The site on this aminoglycoside phosphotransferase domain-containing protein is polar and rich in positive charge. Arginines and a lysine lie among amides and exposed backbone, so a binder must replace the water around these groups with suitable partners. The structures and outcomes described here are computed predictions, plausible but not verified by measurement.

Target sequence: MPDKLHSLKHIKFLTEVGLLEARPIRHGLNNHSYHVITEQGHYFVRLNAVIAGVDRHREAQVLDLIEPLNISPKVILNDTEQNVLITQWHRGNRWQNQDFNRPSLVRKLAQQLKSFHAIPCPQTAVFKHSRLDHRLLGYADNQKDNIKKHINRHIDKLDEMGFWQANQSLTHFDLNPRNIIGRQPPMLVDWEFAGIGHPLIDWLIIEYESAQSLDHYYRHYDDNNWLPPLRALIQIMMQIWAK

Starting sequence of the 65-residue minibinder: MDVTVRHSARSDNPKALQAAQDFIASALRLLDEGSSDESIADVNEDMRAVKAKFPDLEFTFEIER

Predicted structure:
Amino acid sequence: MPDKLHSLKHIKFLTEVGLLEARPIRHGLNNHSYHVITEQGHYFVRLNAVIAGVDRHREAQVLDLIEPLNISPKVILNDTEQNVLITQWHRGNRWQNQDFNRPSLVRKLAQQLKSFHAIPCPQTAVFKHSRLDHRLLGYADNQKDNIKKHINRHIDKLDEMGFWQANQSLTHFDLNPRNIIGRQPPMLVDWEFAGIGHPLIDWLIIEYESAQSLDHYYRHYDDNNWLPPLRALIQIMMQIWAK
Amino acid sequence: MDVTVRHSARSDNPKALQAAQDFIASALRLLDEGSSDESIADVNEDMRAVKAKFPDLEFTFEIER
Repeated sequence: MPDKLHSLKHIKFLTEVGLLEARPIRHGLNNHSYHVITEQGHYFVRLNAVIAGVDRHREAQVLDLIEPLNISPKVILNDTEQNVLITQWHRGNRWQNQDFNRPSLVRKLAQQLKSFHAIPCPQTAVFKHSRLDHRLLGYADNQKDNIKKHINRHIDKLDEMGFWQANQSLTHFDLNPRNIIGRQPPMLVDWEFAGIGHPLIDWLIIEYESAQSLDHYYRHYDDNNWLPPLRALIQIMMQIWAK
Repeated sequence: MDVTVRHSARSDNPKALQAAQDFIASALRLLDEGSSDESIADVNEDMRAVKAKFPDLEFTFEIER
């Protein structure tokens, strides 16, 4: 209680807006995030941790790229030197699996995905290793031989089919229902893993995490029968992440 | 919630009953966030889609200002 306010009261913006209360958000194990209540309104505040595979300069560029789309809470402050992110608080609860059975909601989500999936992802140094095949090869080195073999097989198959070069749009990589906030409108949060990918990757992650069939929303992205090997690869990835 | 909601669902088809229950849970979460003319219209549109998919489903979901 007092320690949480003590940690945050050194942040000039929060002092300026009249910090009253900070409520910890229990989601993710590495960052310290807060629902912050002030005299001027409510904010989301995240104190960044060092997380494997997360580059805060890449995240900052992602947040700049999506800002005009109005699909994520407005960034008030993103101080990568002091490791503080502040956004406006977005009203509403996280999505649950049942929300995917509301066509009006899923259509809104699909339009949001379409908007950021239309952004060609930068091919700069900070983005270069963000592509899923590069990430999964790193994870595979820590896995049993049969799992490593399956990962490599599907990566190689998708490479033969041109998948890794086909789109290379901005991809979130962590779209589970907990990262979709509110319904009026829905807003997408937690872009720390975002990078070079393909719309199918985000849709397959959502489908896996929600346990709902969403095929008719994303099938049109499958230009070359990529879905069978990609589903297999995503299933392995999600199983590794669950452990 | 700034509206009053009354609902019921009855069906011998377990998929129809589950679809209605899923709709109710999601719609109540949306309306608890607040109601607008657009959100109420969206809820009513989605309810009609559930009813159309399952003609034998006895389903009501009534939103009162």

The binder presents two helices and their connecting loop to the target. All changes are made in the binder, and every residue numbered above 65 belongs to the target. The starting design serves as the first lead.

Round 1 makes the change E33I in the first helix. The glutamate forms a salt bridge with target R183, lies against G92 and G182, and hydrogen-bonds with R91 and the backbone of N93 and R183. Predicted affinity after E33I stands far below that of the current lead. The variant cannot be placed on the target reliably, probably because isoleucine offers neither charge nor side-chain hydrogen bonds to this polar patch.

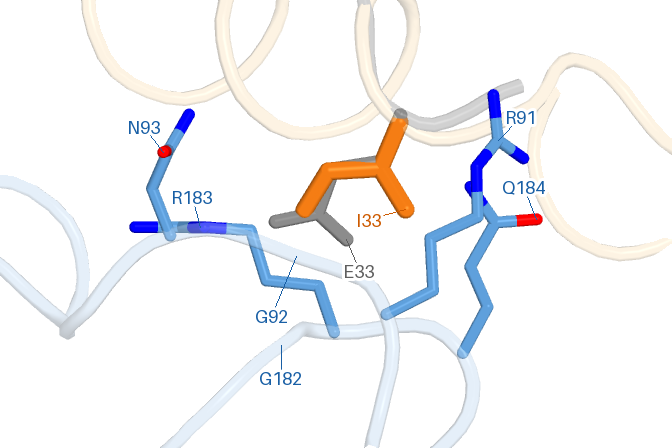
E33I, overlaid on the earlier design's pose near R91, G92, N93 and G182 to Q184, with the old side chain gray, the new one orange and target residues blue. Throughout, dashed lines are the polar contacts of just the one model drawn; the text counts only contacts that most of the models share.

Round 2 tests E38D in the second helix, where the glutamate pairs with target K108. Relative to the current lead, E38D makes the predicted interaction weaker. Aspartate keeps no steady target contact, although binder S39 gains a hydrogen bond to Q184. The charge is the same, so the shorter reach is the likely fault.

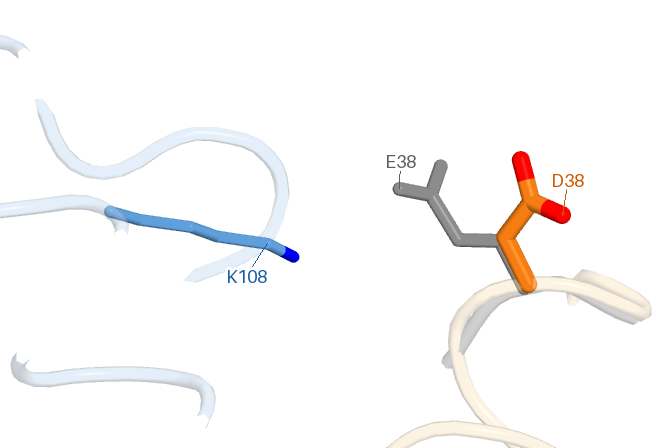
E38D with target K108.

Round 3 introduces D32N at a first-helix position that only grazes target R91. With D32N, the modelled association seems to deteriorate. Asparagine grazes R91 just as lightly, so the contacts offer no explanation, though losing a negative charge near a basic surface may contribute.

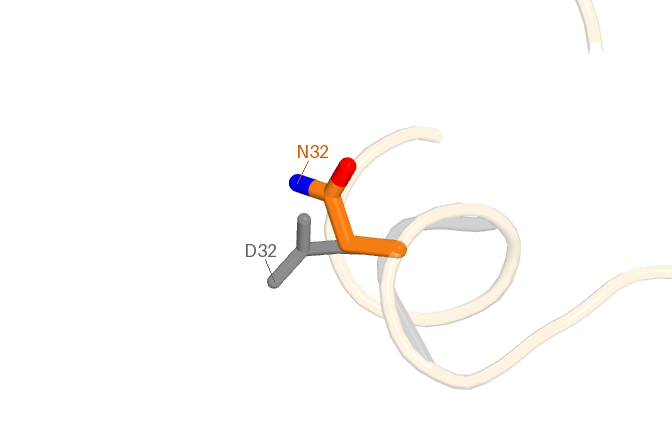
D32N, with no target residue near enough to be drawn.

Round 4 tries V43T in the second helix, where valine makes marginal contact with target R102. It seems from the prediction that V43T is inconsequential for binding, and the lead is unchanged. Threonine hydrogen-bonds to R102, while binder R29 gains a hydrogen bond to Q96 and stops resting on R183. New hydrogen bonds may do little more than replace those made with water.

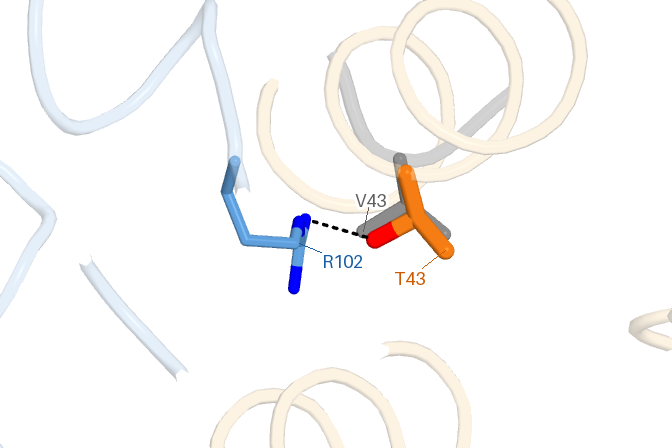
V43T with target R102.

Round 5 combines S26M and D42H. In the first helix, S26 fits against target Q98, D99 and R102 and hydrogen-bonds to the latter two; in the second, D42 rests on S104 and pairs with K108. Predicted binding is sharply down against the current lead. No dependable binding position emerges. Crowding by methionine and loss of the acid are both plausible causes, but cannot be separated.

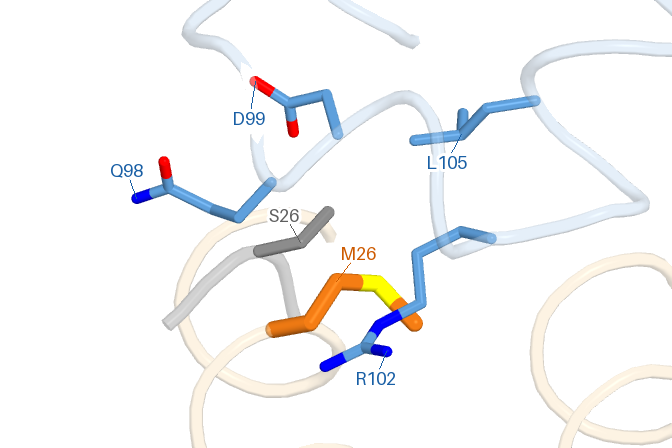
S26M with target Q98, D99, R102 and L105.

Round 6 makes V43S, again replacing the valine at the fringe of target R102. Predicted affinity after V43S stands far above that of the current lead, and this variant becomes the lead. Serine has no steady target contact itself. Binder R29 now engages N93 and the backbone of R94, while S26 loses its packing against Q98, D99 and R102. Since threonine gave no gain, a hydroxyl is evidently insufficient; removing the branched side chain may let the helices settle differently.

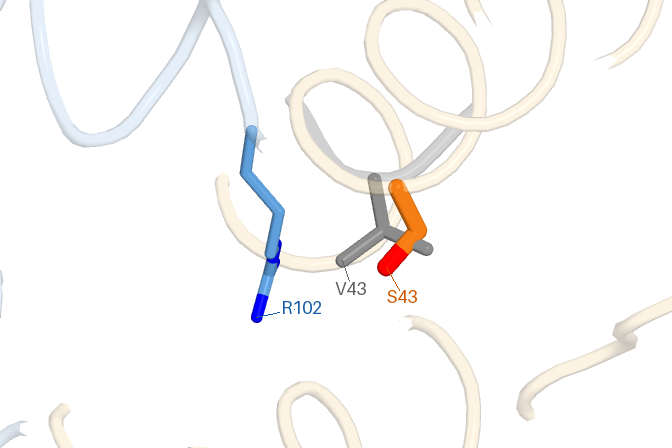
V43S with target R102.

Round 7 tests E45Y in the second helix, where the glutamate lies against target S104 and forms a salt bridge with R107. Relative to the current lead, E45Y makes the predicted interaction much weaker. The model finds no trustworthy arrangement of the complex. A bulky, neutral ring is presumably a poor substitute for the carboxylate facing R107.

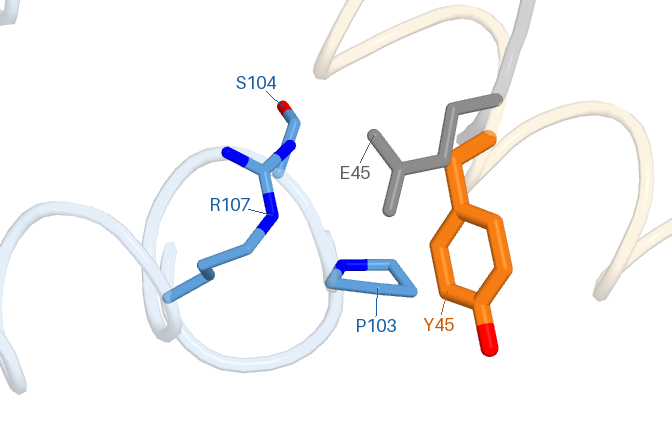
E45Y, overlaid on the earlier design's pose, with target P103, S104 and R107.

Round 8 introduces F23Y in the first helix, where the phenyl ring rests on target R102. With F23Y, the modelled association seems to deteriorate severely. The variant's placement is uncertain, so its contacts cannot be read. The added hydroxyl may lack room or a hydrogen-bonding partner.

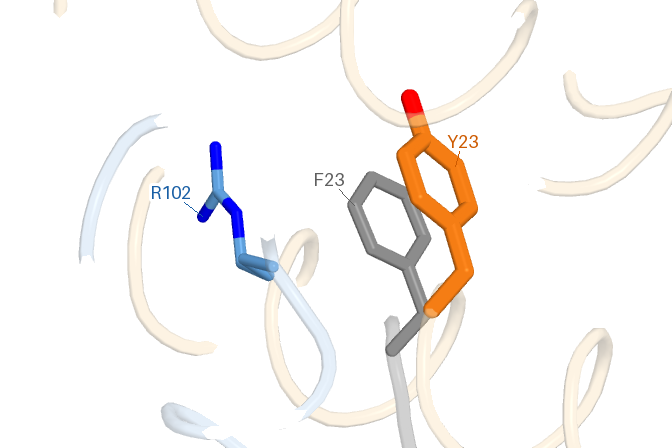
F23Y with target R102.

Round 9 joins R29A and L30Q in the first helix. In the current lead, R29 pairs with target D99 and contacts N93, R94 and Q96, while L30 lies against N93, W95 and L105 and hydrogen-bonds through its backbone to R183. The pair seems favorable to predicted binding and is carried forward with V43S. Alanine only brushes R183, whereas glutamine hydrogen-bonds to R102, rests on R183 and Q184, and makes a backbone hydrogen bond to Q184. Binder S26 regains its packing, although S39 and D42 lose their bonds to R183. Removing a positive charge and adding an amide could each suit this basic surface, and neither can be credited alone.

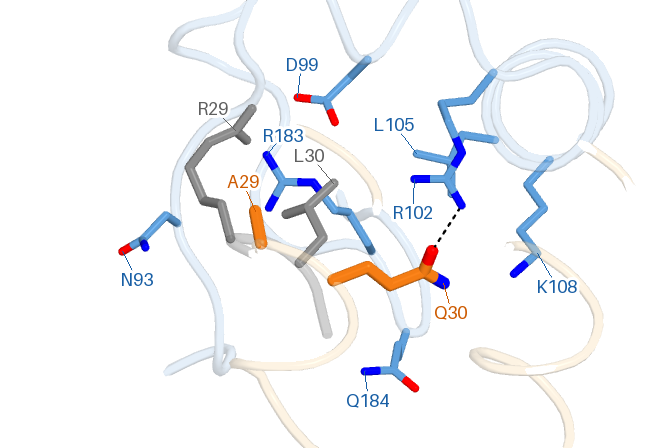
R29A and L30Q with target N93, D99, R102, L105, K108, R183 and Q184.

Round 10 tries E38I, replacing the glutamate that pairs with target K108. Predicted binding is far down against the current lead. Isoleucine makes no lasting contact, and binder loop residues G34 and S36 lose their hydrogen bonds to Q184. Together with E38D, this suggests that the position needs both charge and length.

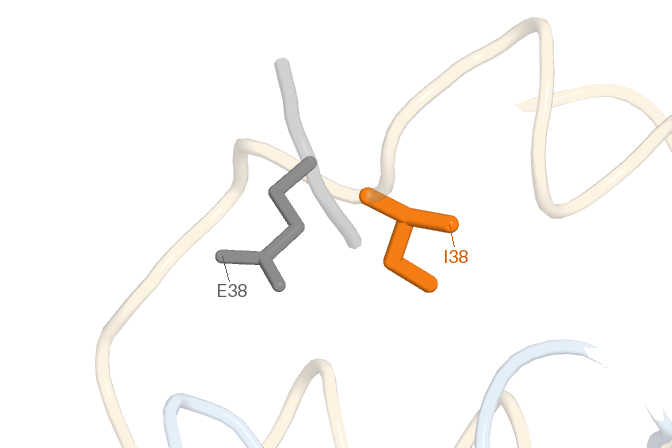
E38I, with the old binder overlaid on the new pose and no target residue near enough to be drawn.

Round 11 makes A27E in the first helix, where alanine scarcely contacts target R102. Predicted affinity after A27E stands far below that of the current lead. Glutamate forms salt bridges with both R102 and R183, but neighboring S26 loses its packing and its backbone hydrogen bond to R102. The larger side chain probably disturbs a close fit worth more than the new ion pairs.

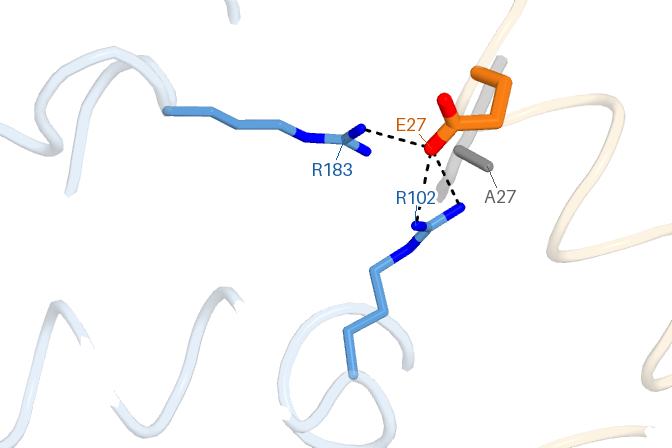
A27E with target R102 and R183.

Round 12 combines Q30N and A49E. Q30 links target R102, R183 and Q184, while A49, in the second helix, sits at the edge of P103. Relative to the current lead, the pair makes the predicted interaction much weaker. Asparagine retains only its packing on R183, and the new glutamate rests on P103 and pairs with R107. The shorter amide may fail to span the gap, though A49E could share the blame.

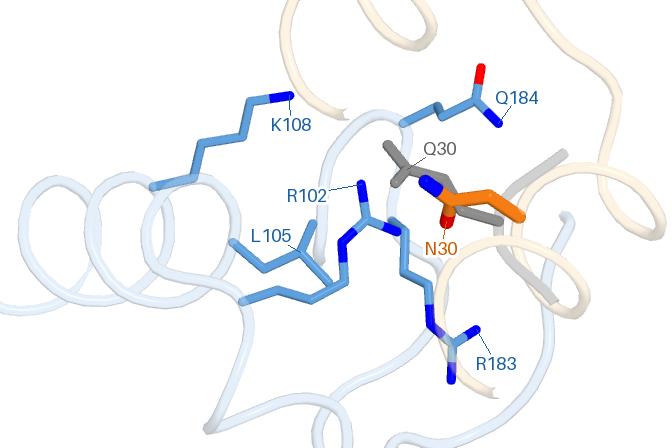
Q30N with target R102, L105, K108, R183 and Q184.

Round 13 tests E33Q, at the glutamate that pairs with target R183 and bonds to the surrounding backbone. With E33Q, the modelled association seems to deteriorate. Glutamine merely rests on N93, and binder Q30 and G34 lose their backbone hydrogen bonds to Q184. Since both a similarly shaped amide and isoleucine fall short, the carboxylate itself appears to anchor this region.

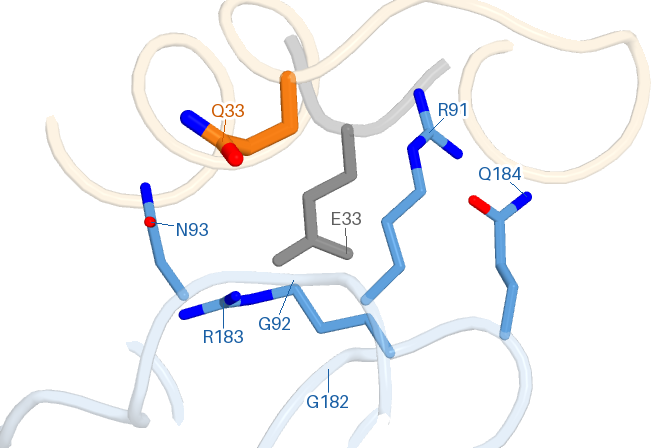
E33Q with target R91, G92, N93, G182, R183 and Q184.

Round 14 introduces S39L in the second helix, where serine lies against target Q184 and hydrogen-bonds to it. It seems that S39L, placed in the current lead, is unfavorable to predicted binding. Leucine only skims R102 and Q184. Binder Q30 gains a hydrogen bond to Q184, but this apparently does not make up for the small hydroxyl side chain.

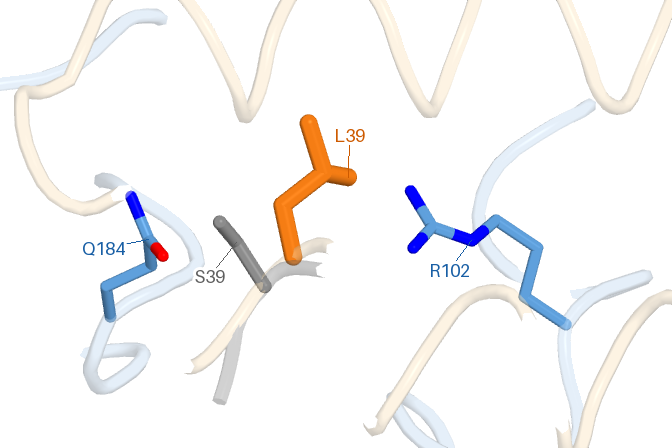
S39L with target R102 and Q184.

Round 15 joins Q30I and E45I. Q30 hydrogen-bonds to target R102 and contacts R183 and Q184, while E45 pairs with R107. Predicted binding is steeply down against the current lead. I30 lies against R102, L105, R183 and Q184 without the hydrogen bond to R102, and I45 hardly reaches R107. Binder S26 and S36 also lose hydrogen bonds, to R102 and Q184 respectively. Nonpolar contact seems not to repay these polar losses, although the share of each change is unknown.

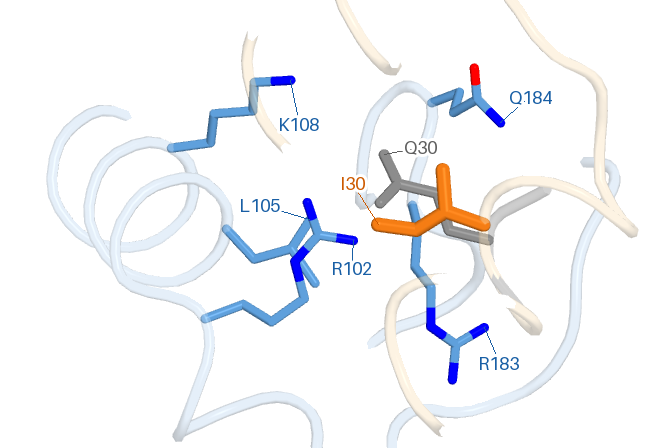
Q30I with target R102, L105, K108, R183 and Q184.

Round 16 tries D42E with E45L. D42 rests on target S104 and pairs with K108, and E45 pairs with R107. Predicted affinity after these changes stands below that of the current lead. E42 preserves both contacts, whereas L45 has no steady partner. The lost salt bridge is the likelier cause, consistent with the other replacements of E45, but it is not isolated here.

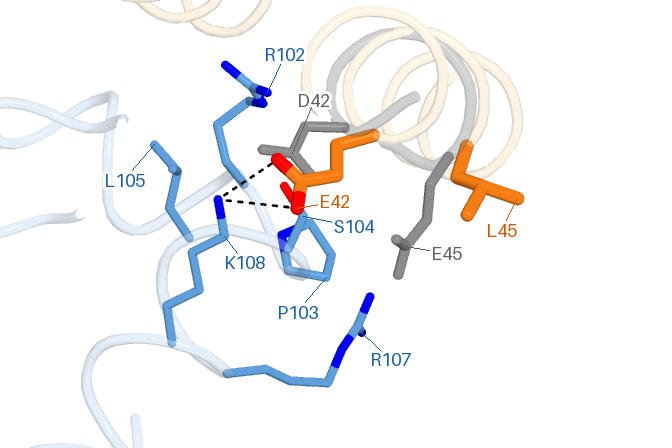
D42E and E45L with target R102 to L105, R107 and K108.

Round 17 makes S26N, at the serine that nestles against target Q98, D99 and R102. Relative to the current lead, S26N makes the predicted interaction much weaker. Asparagine still hydrogen-bonds to D99 and R102 but no longer packs against Q98 or D99, and binder E33 loses its packing on G182 and R183. Size is the probable problem, which would also fit the variant containing S26M.

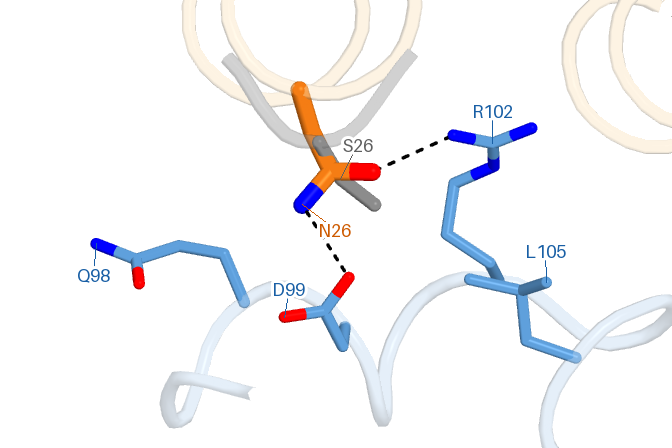
S26N with target Q98, D99, R102 and L105.

The best design overall is the lead from round 9, carrying R29A, L30Q and V43S. It is predicted to bind far better than the starting design, and its interface is modelled with confidence.

Final sequence: MDVTVRHSARSDNPKALQAAQDFIASALAQLDEGSSDESIADSNEDMRAVKAKFPDLEFTFEIER

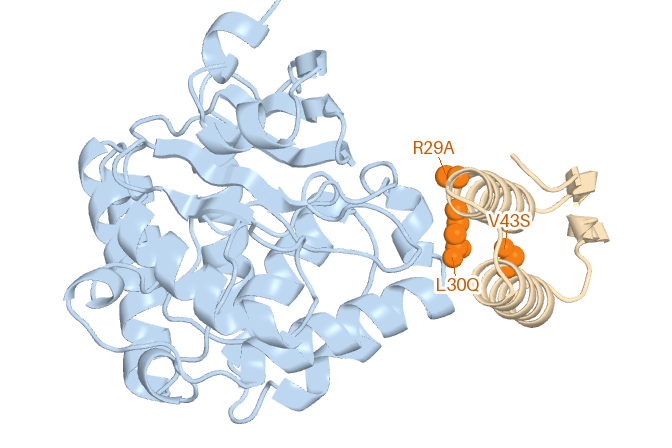
The final complex, with the target pale blue, the binder pale orange and side chains that differ from the start as orange spheres.

For this target, the predictions favor acids that reach its basic side chains: binder E33 at R183 and the nearby backbone, E38 at K108, and E45 at R107. D42 and D46 complete this set at K108 and R102, although neither is tested alone. Around target R102, they favor phenylalanine at binder position 23 and small residues at 26, 27 and 43, namely serine, alanine and serine. Glutamine at 30, accompanied by alanine at 29, links R102 to R183 and Q184, while G34, S36 and S39 hydrogen-bond to Q184. The predictions argue against neutralizing the acids, shortening E38, replacing polar contacts with hydrophobic side chains, and enlarging residues near R102, even when doing so creates new salt bridges.